Client: A tyrosine stands out at this site, sharing a strand with a phenylalanine. The target is a YbbR-like domain-containing protein from Aquificota: MPEFLTRNWLEKVVSLLLAVLLWVYVTGQEKSEMSFTVPLELTNIPPDMEIVNEPPGYITIRVRGNSHILTNIKPGKIKVVLDLSHLKEGKNTFTVSRGAVILPRGLVVTKVNPTTVIIKAEKVVERKATVILKARGLRKRWRVSLDPPLVTIQGVKSQIKRVRIVKTQELDLTNTNLEPGKTLKRVVELIPPGKGIYLFPDRVTVMIENPAEEGNAP

My starting minibinder is: EKKFTLRQLLRRVYMYGERFNDYLKKAKKKGPKNNEKFLDLLKSYLDEFKKYLKMFKEKVKEKGEDIVNVERFEKMLERMVKRYRRFKKKVKKQ

Backbone model:
């Protein structure tokens, strides 16, 4: 028995070493693939543009790499980012490339779904609109002025192109006494003419004057 | 980065506030089955609101003009954060 062990010890050592090296090689080559559903981030949207369609909120990606790294990825370390700095009016087609995926080092994207994202954009434009007072109980004698009489409206081009006026919230003056020669000031909010249309300012000052009586003019 | 005007920043603040409110209503209507997806979208809209509000406050401070009540939008943000946390708690406990 001892001679058998000592006689072939070199072969036994070499065999053990090769088995260890093979085991290390096989274990160190272990690659896995995992699928992740991650948020699609749209960045650098030009200030004068608005996205008017509903692009996908999520992208499914398949990632290959070391199994230990894959199983220990923290949420938020993987995301898909599209740079919209060159967004053009109308239909834009973006390919979700491997470069759009933010990954830890040592991982490779093998699949992206969807591979194409369609972004429809419109120009956001500004227009002046005339403020129209809506009031209840306004006396015929009273003089009305608005400050400001014009406001800036902002919205997508197709939406505000025909908008010329903006109405106020209803101002109730039925129980208001305004003596001759006196002026009344009220701050009134404006009604946006449509969803996605914003007003600057979004309120105006209404000045209501009851003119002095003219009974003694020469 | 592109330069924003005060009105463009305020538009972005309003837009993401509206999207947050609309999606929160949709999430409550649909029930718990889709709440995880709505939670992520709500978070993204909240984060965009915070981003543009920060940029807006910095630009208002830079210009030294205060025509718009910044405190109003900060209170909007506080309400949005509370509603998000409440919804998040409900989703994770259900």
């Amino acid at each position: 028995m001892p001679e058998f062990l000592t006689r072939n010890w070199l072969e036994k050592v070499v065999s053990l070493l090769l088995a260890v090296l093979l085991w290390v090689y096989v274990t160190g080559q272990e690659k896995s693939e995992m699928s992740f559903t991650v948020p699609l981030e749209l960045t650098n949207i030009p200030p004068d543009m608005e996205i008017v369609n509903e692009p996908p909120g999520y992208i499914t990606i398949r990632v290959r790499g070391n199994s230990h790294i894959l199983t220990n990825i923290k949420p938020g370390k993987i995301k898909v980012v599209l740079d919209l700095s060159h967004l053009k009016e109308g239909k834009n087609t973006f390919t979700v490339s491997r470069g759009a995926v933010i990954l830890p080092r040592g991982l490779v994207v093998t699949k992206v779904n969807p591979t194409t994202v369609i972004i429809k954009a419109e120009k956001v434009v500004e227009r002046k609109a005339t403020v129209i007072l809506k009031a209840r109980g306004l006396r015929k004698r009273w003089r009305v002025s608005l400050d400001p009489p014009l406001v800036t409206i902002q919205g997508v081009k197709s939406q505000i192109k025909r908008v010329r006026i903006v109405k106020t919230q209803e101002l109730d003056l039925t129980n208001t006494n305004l003596e001759p020669g006196k002026t009344l000031k009220r701050v009134v909010e404006l009604i946006p003419p449509g969803k996605g249309i914003y007003l600057f300012p979004d309120r105006v000052t209404v000045m209501i004057e009851n003119p002095a009586e003219e009974g003694n003019a020469p | 980065e592109k330069k924003f005007t005060l009105r463009q920043l305020l538009r972005r603040v309003y837009m993401y506030g509206e999207r947050f409110n609309d999606y929160l209503k949709k999430a409550k209507k649909k029930g718990p089955k889709n709440n995880e997806k709505f939670l992520d979208l709500l978070k993204s809209y909240l984060d965009e609101f915070k981003k543009y509000l920060k940029m807006f406050k910095e630009k208002v401070k830079e210009k030294g003009e205060d025509i718009v009540n910044v405190e109003r939008f900060e209170k909007m943000l506080e309400r949005m954060v509370k509603r998000y946390r409440r919804f998040k708690k409900k989703v994770k406990k259900q």

Consultant: That tyrosine is the target's Y198, near F200. Binder helix 1 lies across both and reaches the target's P47 loop, while helix 2 meets the target's Y58. All structures and outcomes here come from computation, not experiment. Each candidate is compared with the parent, the best design so far.

Client: What does R7L/R12D/Y14H do in helix 1?

Consultant: Predicted binding is greatly reduced, and no reliable pose emerges. In the parent, R7 forms a salt bridge with target E126, R12 hydrogen-bonds to the target backbone at I45, P46 and M49, and Y14 rests on Y198. With all three replaced together, the blame cannot be divided.

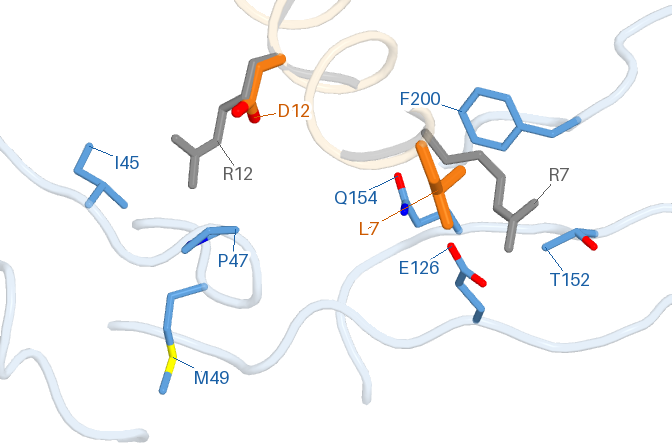
R7L and R12D laid onto the parent's pose near target I45, M49, E126 and F200, with old side chains gray, new ones orange and target residues blue. Here and below, any dashes link polar atoms that lie close in one sampled model; the text counts only contacts that most of the models share.

Client: And E1M/Q8M/D40E?

Consultant: Predicted binding is essentially unchanged. Binder position 1 has no lasting contact either way. M8 keeps the glutamine's contact with target P47 and adds D48, while E40 leaves target Y58 and only grazes P39, P75 and G76. The parent stays.

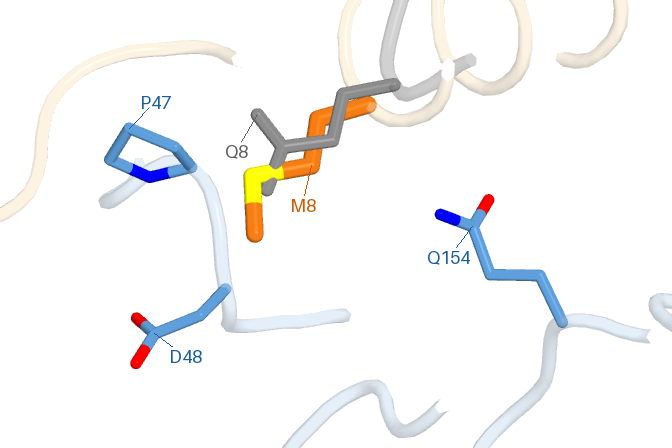
Q8M beside target P47, D48 and Q154.

Client: What about R7D alone?

Consultant: It is expected to hurt. The arginine paired with target E126 and lay against T152 and F200. Aspartate keeps the F200 contact but puts a negative charge near E126, so repulsion is a plausible cause. Binder R11 also rearranges its backbone hydrogen bonds to the target.

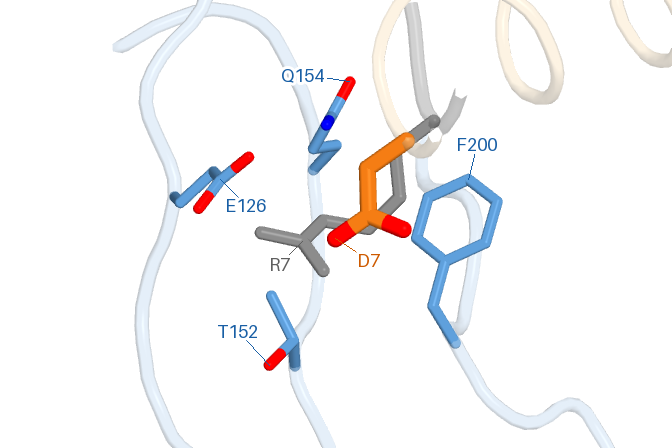
R7D among target E126, T152, Q154 and F200.

Client: How does L10H/R12Y fare?

Consultant: The modelled interaction gets weaker, and the binder adopts a different pose. H10 loses the leucine's contact with target F200. Y12 still bonds to the backbone of target I45, but not P46 or M49, perhaps because one hydroxyl cannot replace arginine's several hydrogen-bond donors. Either substitution could be responsible.

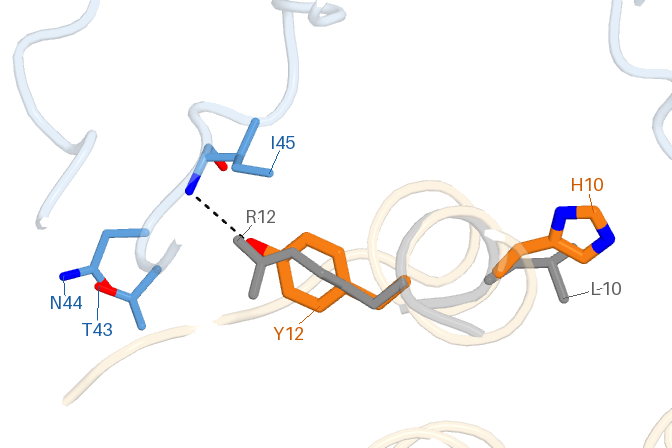
R12Y and L10H, with the old binder laid onto the new pose, near target T43, N44 and I45.

Client: Suppose we take E1M/R11I?

Consultant: That is predicted to be severely damaging, leaving no dependable pose. Binder R11 forms a salt bridge with target E50, lies against V124, Q154 and Y198, and bonds to the backbone of Q154 and G196. A short, branched isoleucine offers neither that reach nor that polarity. Since E1M appeared in a neutral candidate, R11I is the likelier cause.

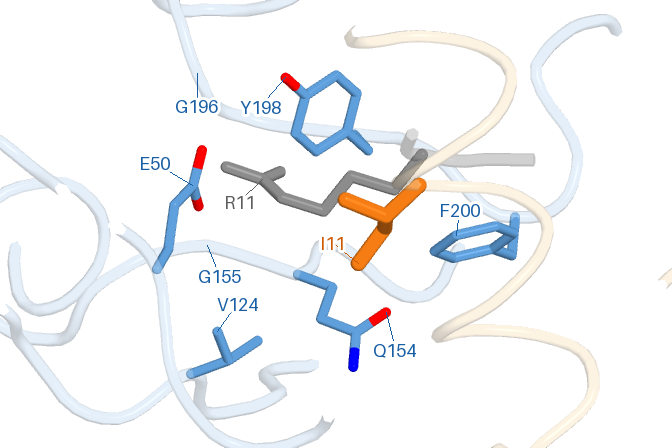
R11I near target E50, V124, Q154 and Y198.

Client: What happens with R7A/R12D?

Consultant: This is a far poorer predicted binder, again without a trustworthy pose. Alanine cannot make R7's salt bridge to target E126, and aspartate cannot donate R12's hydrogen bonds to the target backbone. R12D now features in two collapses, which is suggestive, though neither isolates it.

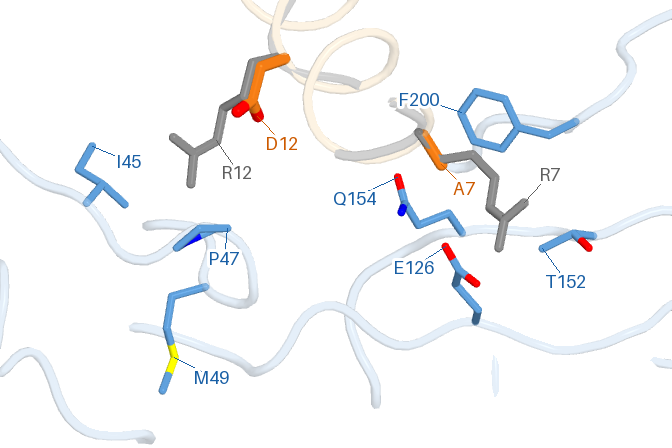
R7A and R12D laid onto the parent's pose near target I45, M49, E126 and F200.

Client: And F4V/E18M/E36R?

Consultant: Predicted binding is reduced, and the pose shifts. V4 loses the phenylalanine's contact with target P47. M18 gives up the glutamate's hydrogen bond to target Y198 and touches K195 instead. Binder position 36 makes no stable contact before or after. Both losses may contribute.

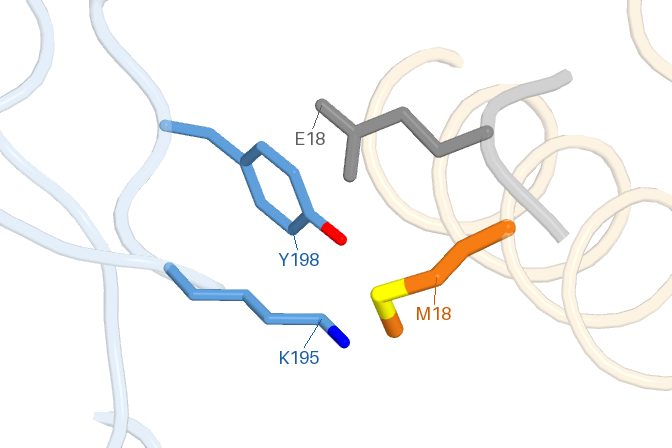
E18M beside target K195 and Y198.

Client: What does R11F do by itself?

Consultant: It weakens the modelled interaction. The ring still fits against target V124, Q154 and Y198, but the salt bridge and backbone hydrogen bonds vanish, and binder R19 pairs with target E50 instead. Bulk apparently preserves a pose that isoleucine may not, yet cannot replace arginine's polar tip.

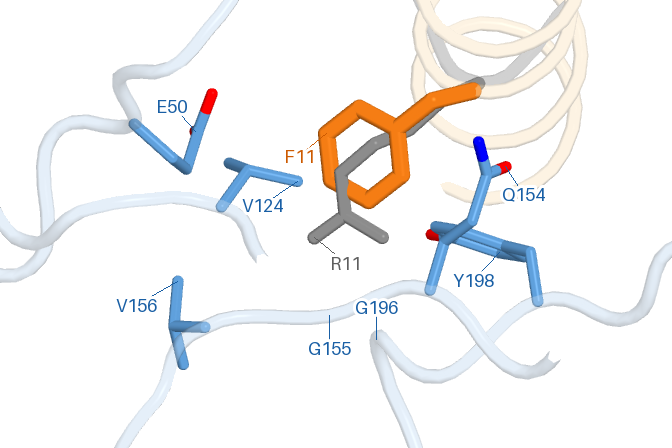
R11F among target E50, V124, Q154 and Y198.

Client: How about R7K/S44L?

Consultant: Predicted binding is improved, and this becomes the parent. K7 stays against target T152 and F200 and gains a hydrogen bond from its backbone to Q154, while the E126 salt bridge goes, so that bridge seems dispensable. In helix 2, L44 reaches target E41, where serine had no consistent contact. Neither substitution can claim the gain alone.

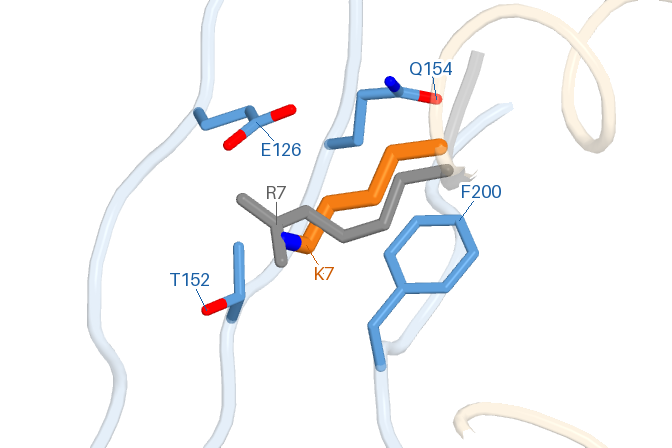
R7K near target E126, T152, Q154 and F200.

Client: And M15I/K37L/D40A on that parent?

Consultant: The combination is predicted to be advantageous and is carried forward. L37 loses the backbone hydrogen bond to target Y58 but spreads across T37, V38, P39 and Y58. A40 stays on target P39, and binder L41 joins it. I15 brushes target E50 and Y198, where this parent's methionine had no lasting contact. Shedding charges beside a largely nonpolar patch plausibly helps, though the effects are not separated.

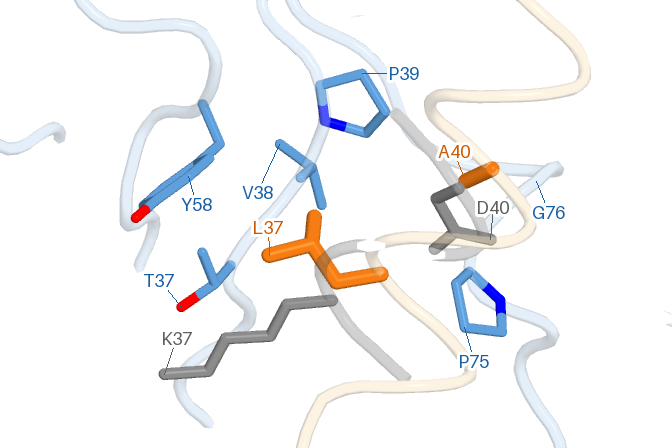
K37L and D40A near target T37, V38, P39 and Y58.

Client: What about Q8D?

Consultant: It is expected to help, giving a new parent. Aspartate keeps the contact with target P47 and adds a hydrogen bond to Q154. Binder R11 now bonds to target Q154 and the P47 backbone, releasing G196. The short acidic side chain may help organize this polar network.

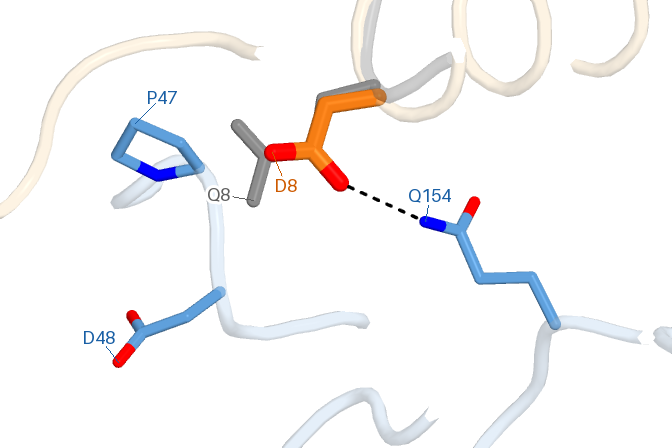
Q8D beside target P47, D48 and Q154.

Client: How does L10Y/I15V/R72E compare?

Consultant: It is a poorer predicted binder. Y10 stays on target F200 and adds hydrogen bonds to D202 and the L199 backbone. However, the smaller V15 keeps only Y198, losing target E50, and E72 in helix 3 forfeits the arginine's salt bridge to target D202. Those losses may outweigh the new bonds.

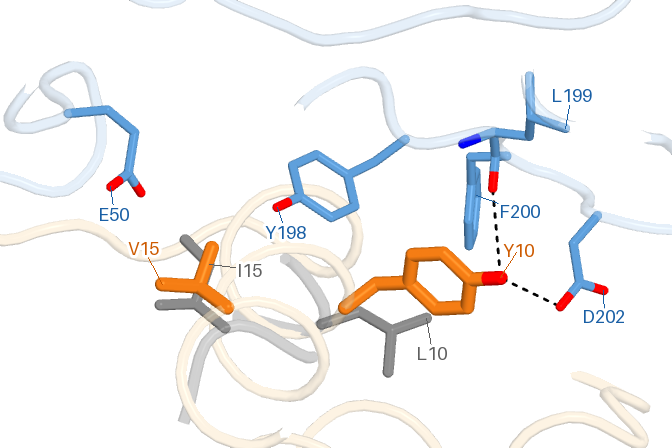
L10Y and I15V near target E50, Y198, L199, F200 and D202.

Client: And F4W/G17Y?

Consultant: These are predicted to be tolerated, without a clear gain, so the parent stands. Tryptophan rests on target P47 as phenylalanine did, and binder position 17 has no persistent contact with either side chain.

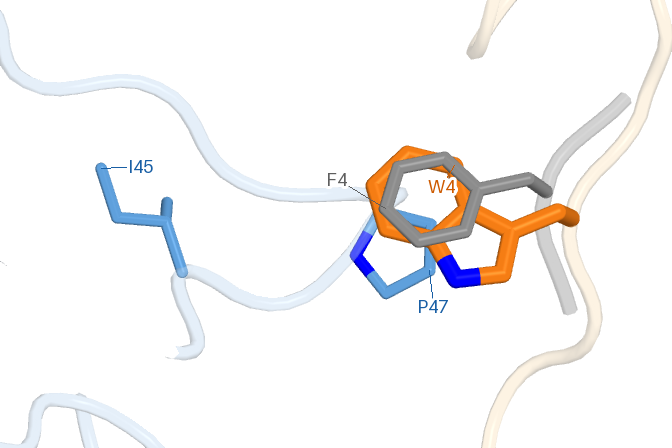
F4W beside target I45 and P47.

Client: What does D8N/L37I/L41R do?

Consultant: The modelled interaction gets much weaker. N8 keeps the aspartate's contacts with target P47 and Q154. I37, though, retains only target Y58, and R41 leaves P39 to skim the stretch from E54 to Y58. Disruption of helix 2's nonpolar patch is a likely explanation, but the lost charge at binder position 8 could also matter.

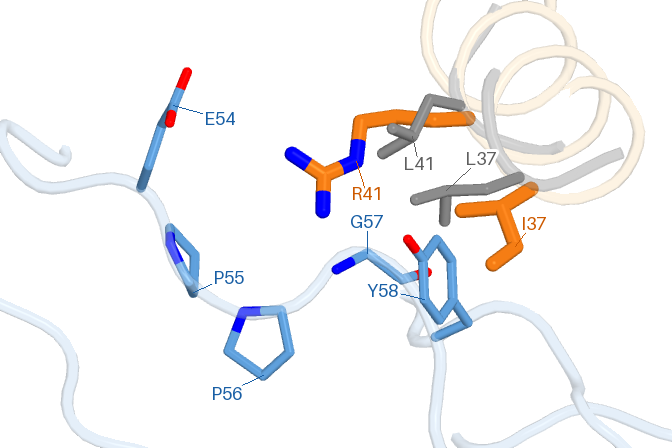
L41R and L37I, with the old binder laid onto the new pose, near target E54, P55, P56, G57 and Y58.

Client: And F4W/L10M?

Consultant: Predicted binding stays about level, and the parent is kept. W4 again covers target P47, while M10 takes over the leucine's place on F200, conserving both nonpolar contacts.

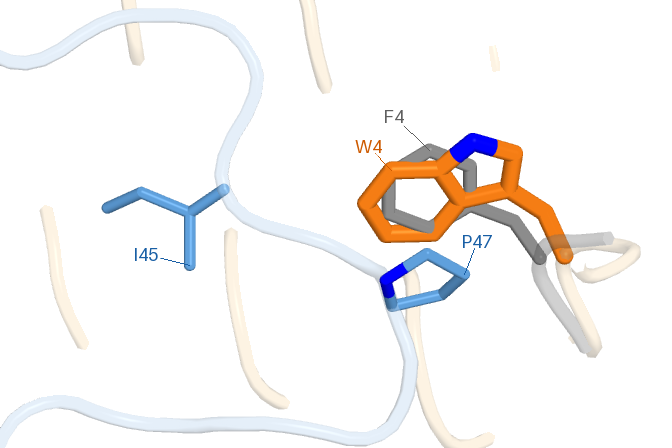
F4W near target I45 and P47.

Client: Which design is best overall?

Consultant: The one carrying R7K/Q8D/M15I/K37L/D40A/S44L, a far better predicted binder than the start, with a confidently modelled interface: EKKFTLKDLLRRVYIYGERFNDYLKKAKKKGPKNNELFLALLKLYLDEFKKYLKMFKEKVKEKGEDIVNVERFEKMLERMVKRYRRFKKKVKKQ

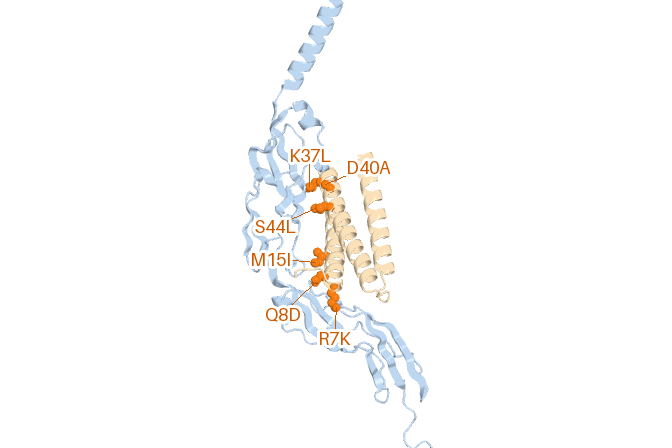
The final complex, with the target pale blue, the binder pale orange and side chains that differ from the start as orange spheres.

Client: So what does this target want from a binder?

Consultant: On helix 1, the predictions favor arginine at 11, reaching target E50, Q154 and Y198, and aspartate at 8, bonding to Q154. They also appear to favor arginine at 12 for the target's backbone from I45 to M49. Lysine suits position 7, an aromatic ring at 4 covers target P47, and leucine or methionine at 10 covers F200. Y14 and I15 sit against target Y198.

On helix 2, the favored set is nonpolar: L37, A40 and L41 around target P39, with L44 against E41. Helix 3 keeps R72 paired with target D202. Much of this evidence comes from combined substitutions.

The clearest predicted liabilities are aspartate at binder position 7 and a nonpolar residue at 11. With less certainty, the predictions also disfavor acids at 12 or 72, and isoleucine at 37 together with arginine at 41.